# Editing a nanobody against a Clostridiaceae sensor histidine kinase

The target was a sensor histidine kinase from Clostridiaceae, possibly a single domain of it.

Target sequence: MNIWKKRSVIKLDILGEKDEYLSIIKRRSNGLYKLVEVFYDLSKLEANEYKFNMEKIDINKEVREHILLFYNDFENKNINVEINLLNEEVFVEADKTALERVFTNLFQNTIKYSRGEFKISLEKTKHNVKIILINSIDELTEREVENLFDRFYMKDKTRSTSSSELGLTITKLLIEKMNGKIRAEIINGVLIFTIDYPILIV

Starting nanobody, numbered sequentially like the target: QVQLVESGGGLVQPGGSLRLSCAASRSLSDFLIVGWYRQAPGKERESVASHVSGLRAYYADSVKGRFTISRDNAKNTVYLQMNSLKPEDTAVYYCTTFELSERKQSWGQGTQVTVSS

A model of the two together, with the target as the first chain:
Amino acid sequence: MNIWKKRSVIKLDILGEKDEYLSIIKRRSNGLYKLVEVFYDLSKLEANEYKFNMEKIDINKEVREHILLFYNDFENKNINVEINLLNEEVFVEADKTALERVFTNLFQNTIKYSRGEFKISLEKTKHNVKIILINSIDELTEREVENLFDRFYMKDKTRSTSSSELGLTITKLLIEKMNGKIRAEIINGVLIFTIDYPILIV
Amino acid sequence: QVQLVESGGGLVQPGGSLRLSCAASRSLSDFLIVGWYRQAPGKERESVASHVSGLRAYYADSVKGRFTISRDNAKNTVYLQMNSLKPEDTAVYYCTTFELSERKQSWGQGTQVTVSS
């Protein structure tokens, strides 16, 4: 009875809109596939089996290039972006692909949560570079921010792309495995990500 | 360490206006974020307005269009202009600052705003 009813409903839905129905199925399948890939990477990172190709990277340049990659996305969402980068090269030891993944996850978080104001800046300390991402938000509680990197959900289920929580878990592990630190704070409706990363002295 | 002293609260009729002031003991340029929270009796503290250095001010939906945050750097003072006040705006209003280099949030003692006929 249930299979027969489901087949009947499927026939009626597909009759005039089958390309839309197939498109929905493809999007859900792609979402699940990406989620499995994220869990696989998390498993490898936690087991110290993730292979890093560490090299000398100008982090100031890397951030600039990634901002340019996302500029149209920020504009399409009417996000005002303030950019304060350094006027000099700052070298770190990192895996380039891993850094690109980190910034992609953080910028996708901005696109999802920002209320239209985003600031990114780099600051140099004696031994570290700080990368600071600031978003105006109103969808996260302070309790939710405290757990941003430690939450491990398969719930809520966006089919199209990574959950920001899953991407942030990966982000934290990638940064930490490359000898950096990342933290998140919410202050007065503002979400602040801070990355502290050792400077490579050459 | 910063000291924050709020003033300008009081009793006002619905539709009225008040201007809250928050005097800081240090230069406002030291703070990434300045802002205002409020807490009504029996309710959770909520953000009302905030200003991140270099960005536009943010406002809670319940006050947008009625409240305006501003600052006077020469006086080290943050303001909250509150117009078209409603009974729902009755709360203790707290000034807050955030200094990123020290990762330190500071709070004032609060000032009472009461909107009643």

All structures and binding effects described here came from computation, and none is an experimental finding.

Design 1. With leucine 32 to asparagine, glycine 54 to proline and arginine 56 to serine, the binder's predicted hold on the target loosened greatly, and the starting design remained the incumbent. No reliable pose emerged. The binder's Leu32 had packed against the target's Ile134, and its Arg56 had formed a salt bridge with the target's Glu117. Losing either could have mattered, as could proline's constraint on the CDR2 backbone.

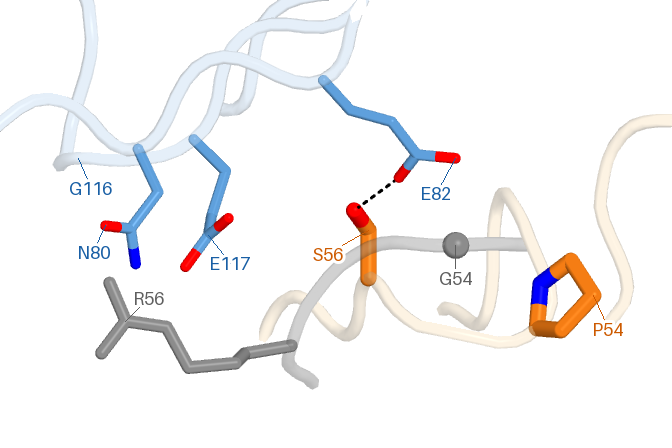
Arginine 56 to serine and glycine 54 to proline near the target's Glu82 and Glu117, with old side chains gray, new ones orange and target residues blue. The close-ups each come from a single predicted structure, whose polar contacts are dashed; some don't hold up in repeat predictions, and the text doesn't count them.

Design 2. Serine 50 to glycine, glycine 54 to alanine and leucine 55 to isoleucine were computed to bind worse than the incumbent. Gly50 gave up serine's hydrogen bond to the backbone of the target's Asn188. Ala54 now leaned on the target's Lys119, while Ile55 left it for Ile134, and the binder's Ser53 lost its backbone hydrogen bond to that lysine. New contacts elsewhere apparently did not compensate.

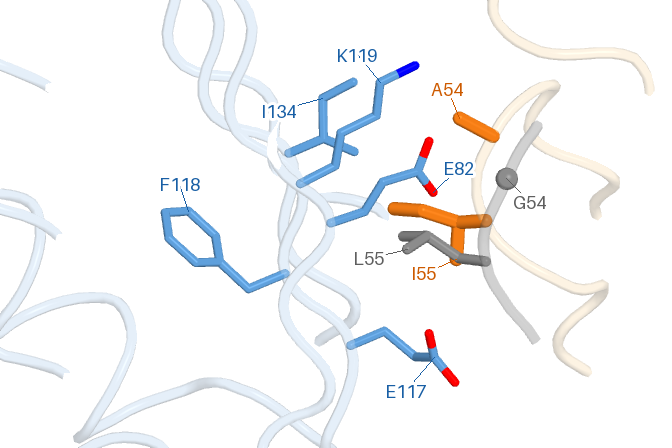
Leucine 55 to isoleucine and glycine 54 to alanine, with the target's Glu117, Lys119 and Ile134.

Design 3. With serine 53 to phenylalanine, glycine 54 to proline and phenylalanine 98 to tryptophan, the binder appeared in the prediction to bind far less tightly. It could not be placed with confidence. Phe98 had rested on the target's Ile187 and Ile192, where tryptophan might have been too large, but the CDR2 edits were equally suspect.

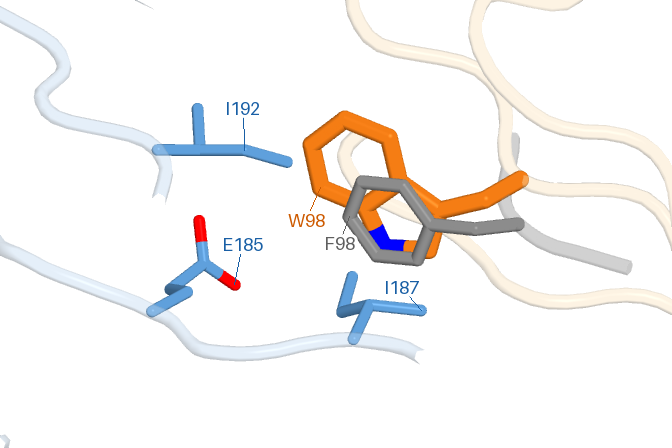
Phenylalanine 98 to tryptophan, with the target's Glu185, Ile187 and Ile192.

Design 4. Carrying phenylalanine 98 to tyrosine, leucine 100 to histidine and glutamine 105 to histidine, the binder was predicted to bind more readily and became the incumbent. Tyr98 kept the packing on the target's Ile187 and Ile192 and added a hydrogen bond to Glu185. His100 stayed on the target's Ile132 and also packed against and hydrogen bonded to Thr194. His105, like the glutamine, lay on Ile187. The binder's Ser47 and Thr96 gained hydrogen bonds to the target's Asn188. Adding polar bonds without sacrificing hydrophobic packing probably helped, although no edit was tested alone.

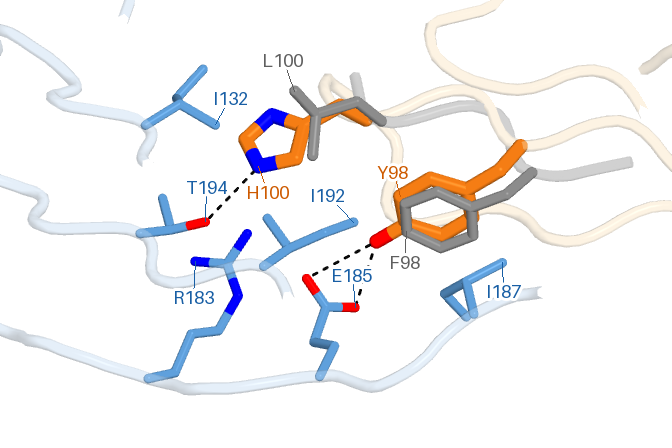
Leucine 100 to histidine and phenylalanine 98 to tyrosine, with the target's Ile132, Glu185, Ile187, Ile192 and Thr194.

Design 5. Once leucine 55 to tyrosine, arginine 56 to glutamine and tyrosine 58 to valine were present, the modelled hold weakened sharply. There was no trustworthy pose to inspect. Glutamine could not replace arginine's charge opposite the target's Glu117, nor valine the tyrosine's hydrogen bond to the target's Arg115. The new ring at 55 may also have fitted poorly against the target's Phe118 and Lys119.

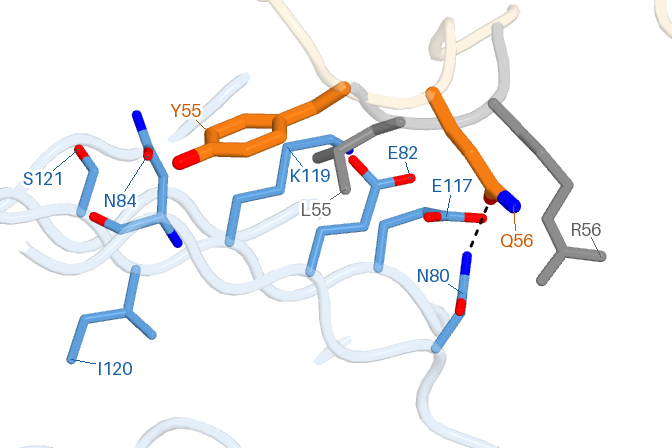
Leucine 55 to tyrosine and arginine 56 to glutamine, with the target's Glu82, Glu117 and Lys119.

Design 6. Set against the incumbent, glycine 54 to histidine, leucine 55 to glutamine and histidine 105 to tryptophan came out far worse in predicted binding. The pose was again uncertain. The edits added bulk where glycine had grazed the target's Glu82, made a hydrophobic packing residue polar, and enlarged the ring on the target's Ile187. Their effects could not be separated.

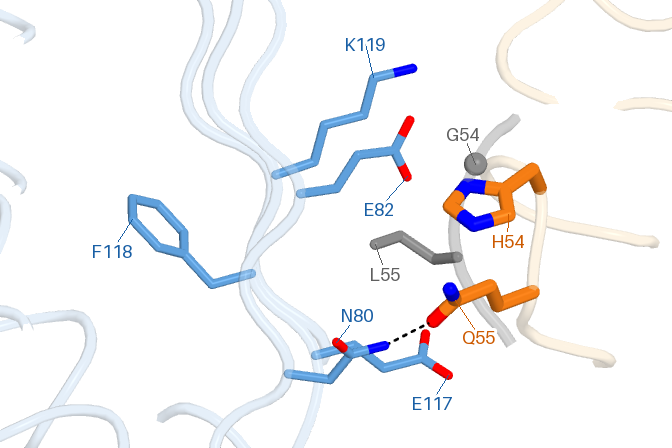
Leucine 55 to glutamine and glycine 54 to histidine, with the target's Glu82, Phe118 and Lys119.

Design 7. With glycine 54 to glutamine, histidine 100 to glutamate and arginine 103 to alanine, modelled binding was much less tight. No convincing complex formed. Alanine removed the arginine's salt bridge to the target's Glu185, while glutamate put a negative charge where histidine had covered the target's Ile132 and Thr194. Either could have been costly, quite apart from losing Gly54.

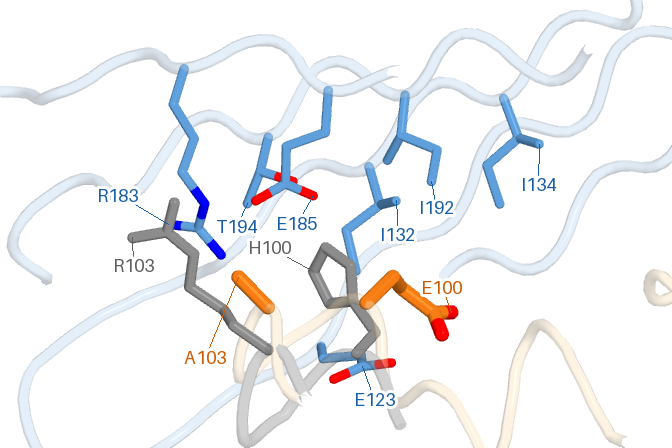
Histidine 100 to glutamate and arginine 103 to alanine, with the target's Ile132, Arg183, Glu185 and Thr194.

Design 8. Given glycine 35 to phenylalanine, glycine 54 to tyrosine and arginine 56 to lysine, the binder was expected to bind far less readily. Its placement was unresolved. Lysine preserved the positive charge for the target's Glu117, so I would first suspect the large rings replacing glycines beside the target's Asn188 and Glu82, though lysine was not cleared.

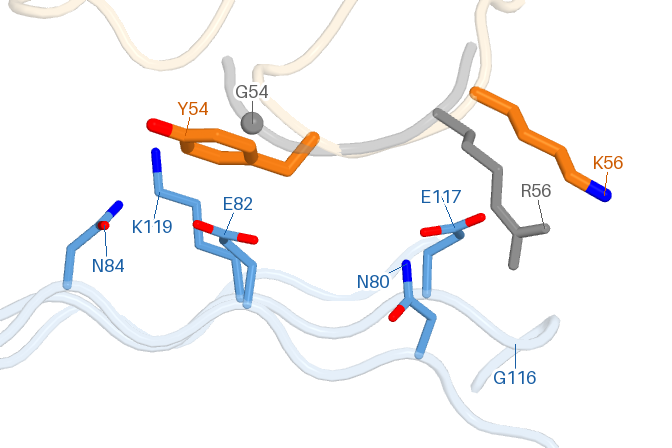
Arginine 56 to lysine and glycine 54 to tyrosine, with the target's Glu82, Glu117 and Lys119.

Design 9. With threonine 96 to serine as the only edit, the predicted hold loosened. Both side chains hydrogen bonded to the target's Asn188, so the contacts did not explain the loss. Threonine's methyl group may have steadied the binder's strand or oriented the hydroxyl.

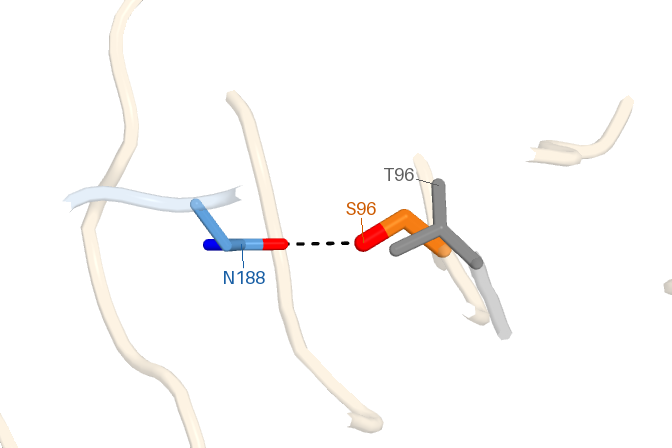
Threonine 96 to serine beside the target's Asn188.

Design 10. Lysine 104 to leucine was computed to bind better than the incumbent, and was carried forward. Neither residue made lasting contact with the target. The benefit belonged to this edit, but its cause was unclear; an effect on CDR3 conformation or overall charge was possible.

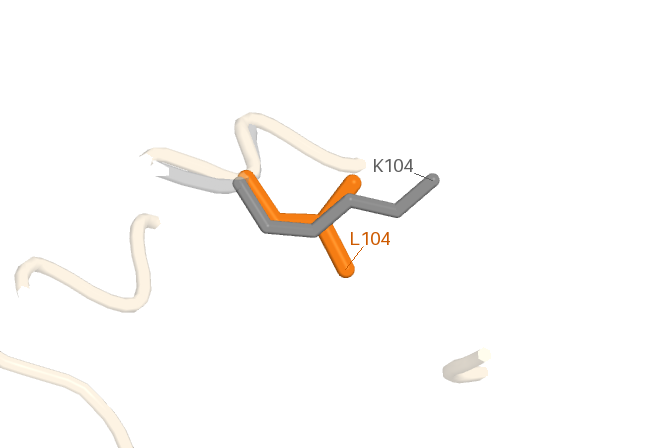
Lysine 104 to leucine, with no target residue close enough to draw.

Design 11. With serine 29 to asparagine, isoleucine 33 to valine and tyrosine 58 to asparagine, the binder appeared in the model to bind more tightly, and this became the incumbent. Position 29 stayed clear of the target, and Val33 kept the target's Ile187 but lost Val190. Asn58 traded tyrosine's contacts with the target's Arg115 for packing on Ser136 and a hydrogen bond to the Gly189 backbone. The binder's Tyr59 backbone now bonded to Arg115 instead. The shorter amide plausibly let this edge settle closer, but its contribution was not isolated.

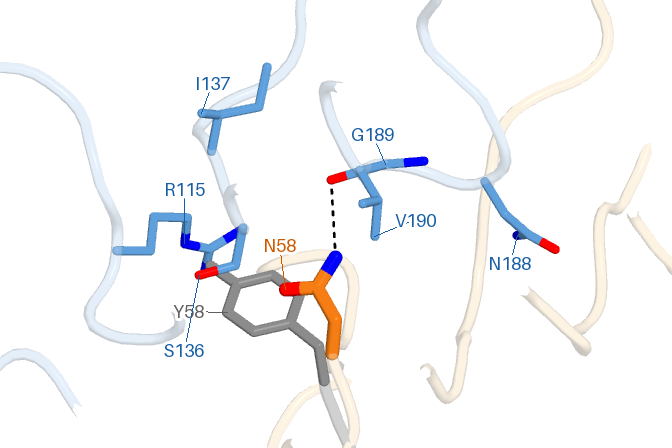
Tyrosine 58 to asparagine, with the target's Arg115, Ser136 and Gly189.

Design 12. Bearing leucine 32 to tryptophan, glycine 54 to aspartate and leucine 55 to tyrosine, the binder was predicted to bind much less readily. Trp32 kept the target's Ile134 and reached Glu123 and Ile132, but left Ile192. Asp54 made no stable contact, perhaps repelled by the target's Glu82, and Tyr55 abandoned the target's Glu117, Phe118 and Lys119 for Glu82. The binder's Ser53, Arg56 and Tyr59 lost their backbone hydrogen bonds, although Ser53 found another bond to Lys119. This suggested that CDR2 had slipped out of position.

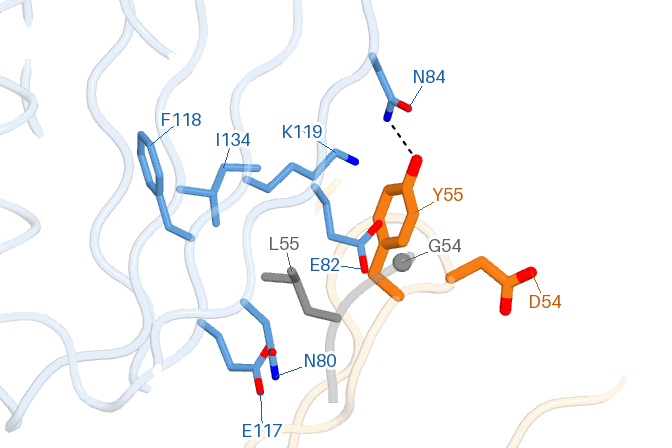
Leucine 55 to tyrosine and glycine 54 to aspartate, with the target's Glu82, Glu117, Phe118 and Lys119.

Design 13. When valine 34 to serine, tyrosine 98 to histidine and arginine 103 to tryptophan were present, the computed hold slackened greatly. No dependable pose was found. Tyr98 and Arg103 had both engaged the target's Glu185, and the edits shortened one and neutralized the other. Val34 had only brushed the target, but may have supported the binder's fold.

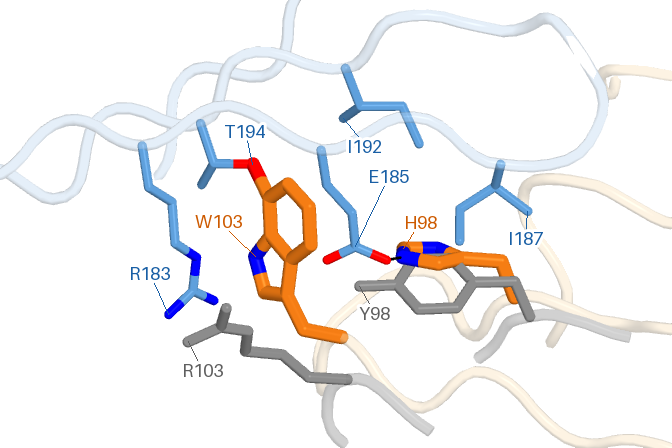
Tyrosine 98 to histidine and arginine 103 to tryptophan, with the target's Glu185, Ile187 and Ile192.

Design 14. Glutamate 99 to aspartate was about equivalent to the incumbent in predicted binding, and was not kept. Neither acid touched the target consistently, so shortening the side chain presumably disturbed little.

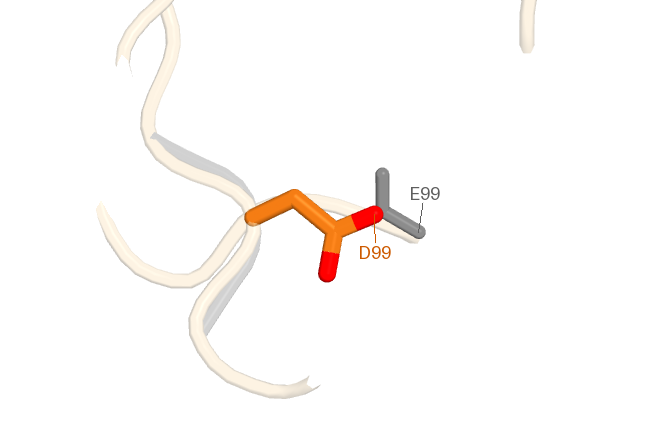
Glutamate 99 to aspartate, with no target residue within drawing distance.

Design 15. With serine 53 to tyrosine, leucine 55 to histidine and asparagine 58 to serine, the modelled binder bound far less tightly. Tyr53 lost the backbone bond to the target's Lys119, His55 retained only Lys119 of leucine's partners, and Ser58 no longer bonded to the target's Gly189. The binder's Arg56 and Tyr59 also lost their backbone bonds to Glu117 and Arg115, so the whole CDR2 edge seemed to have loosened.

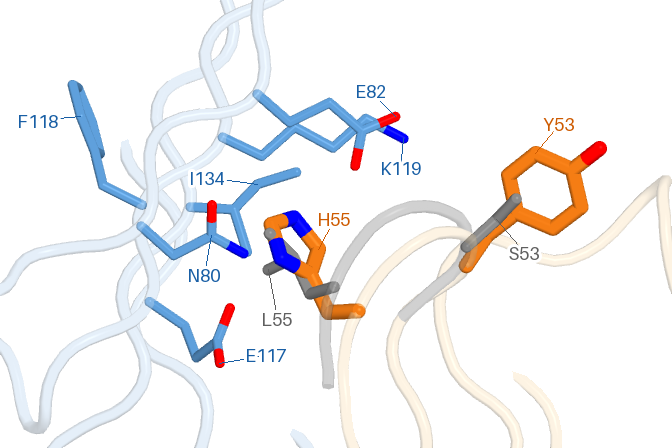
Leucine 55 to histidine and serine 53 to tyrosine, with the target's Glu117, Phe118 and Lys119.

Design 16. Carrying leucine 55 to phenylalanine, tyrosine 98 to arginine and serine 101 to isoleucine, the binder was expected to bind far less readily. It had no well-defined pose. Ser101 had made no regular target contact, so the likelier causes were a rigid ring at 55 or a charged chain replacing the tyrosine on the target's Ile187 and Ile192.

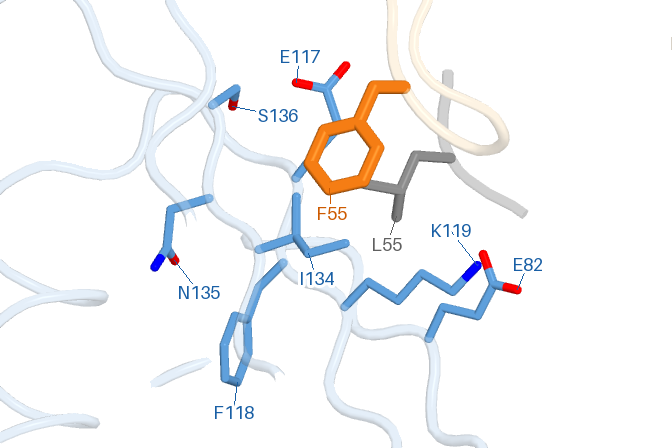
Leucine 55 to phenylalanine, with the target's Glu117, Phe118 and Lys119.

Design 11 was the best overall, with a confidently modelled interface and far better predicted binding than the start. It combined the edits of designs 4, 10 and 11: Asn29, Val33, Asn58, Tyr98, His100, Leu104 and His105.

Final sequence: QVQLVESGGGLVQPGGSLRLSCAASRSLNDFLVVGWYRQAPGKERESVASHVSGLRANYADSVKGRFTISRDNAKNTVYLQMNSLKPEDTAVYYCTTYEHSERLHSWGQGTQVTVSS

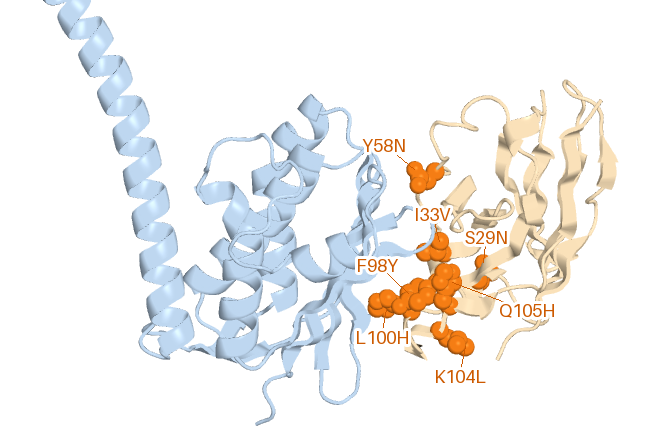
The final complex, with the target pale blue, the binder pale orange and side chains that differ from the start as orange spheres.

The predictions favored covering the target's hydrophobic strand surface (Ile132, Ile134, Ile187, Val190 and Ile192) with aliphatic side chains at binder positions 32, 33 and 52 and rings at 98, 100 and 105. Tyr98 and His100 also supplied hydrogen bonds to the target's Glu185 and Thr194. The target's Asn188 was held by the binder's Tyr37, Ser47, Ser50 and Thr96, with threonine preferred over serine at 96. Arginines at 56 and 103 paired with the target's Glu117 and Glu185, and leucine was favored over lysine at 104 despite making no steady contact.

In CDR2, the predictions favored keeping Ser53, Gly54, Leu55 and Arg56 against the target's Glu117 to Lys119, with a short amide at 58. Every design that altered 53 through 56 fared worse, though always with several edits at once. On that evidence, the changes to avoid were added bulk in this turn, removal of the salt-bridging arginines, and charges placed on the hydrophobic surface.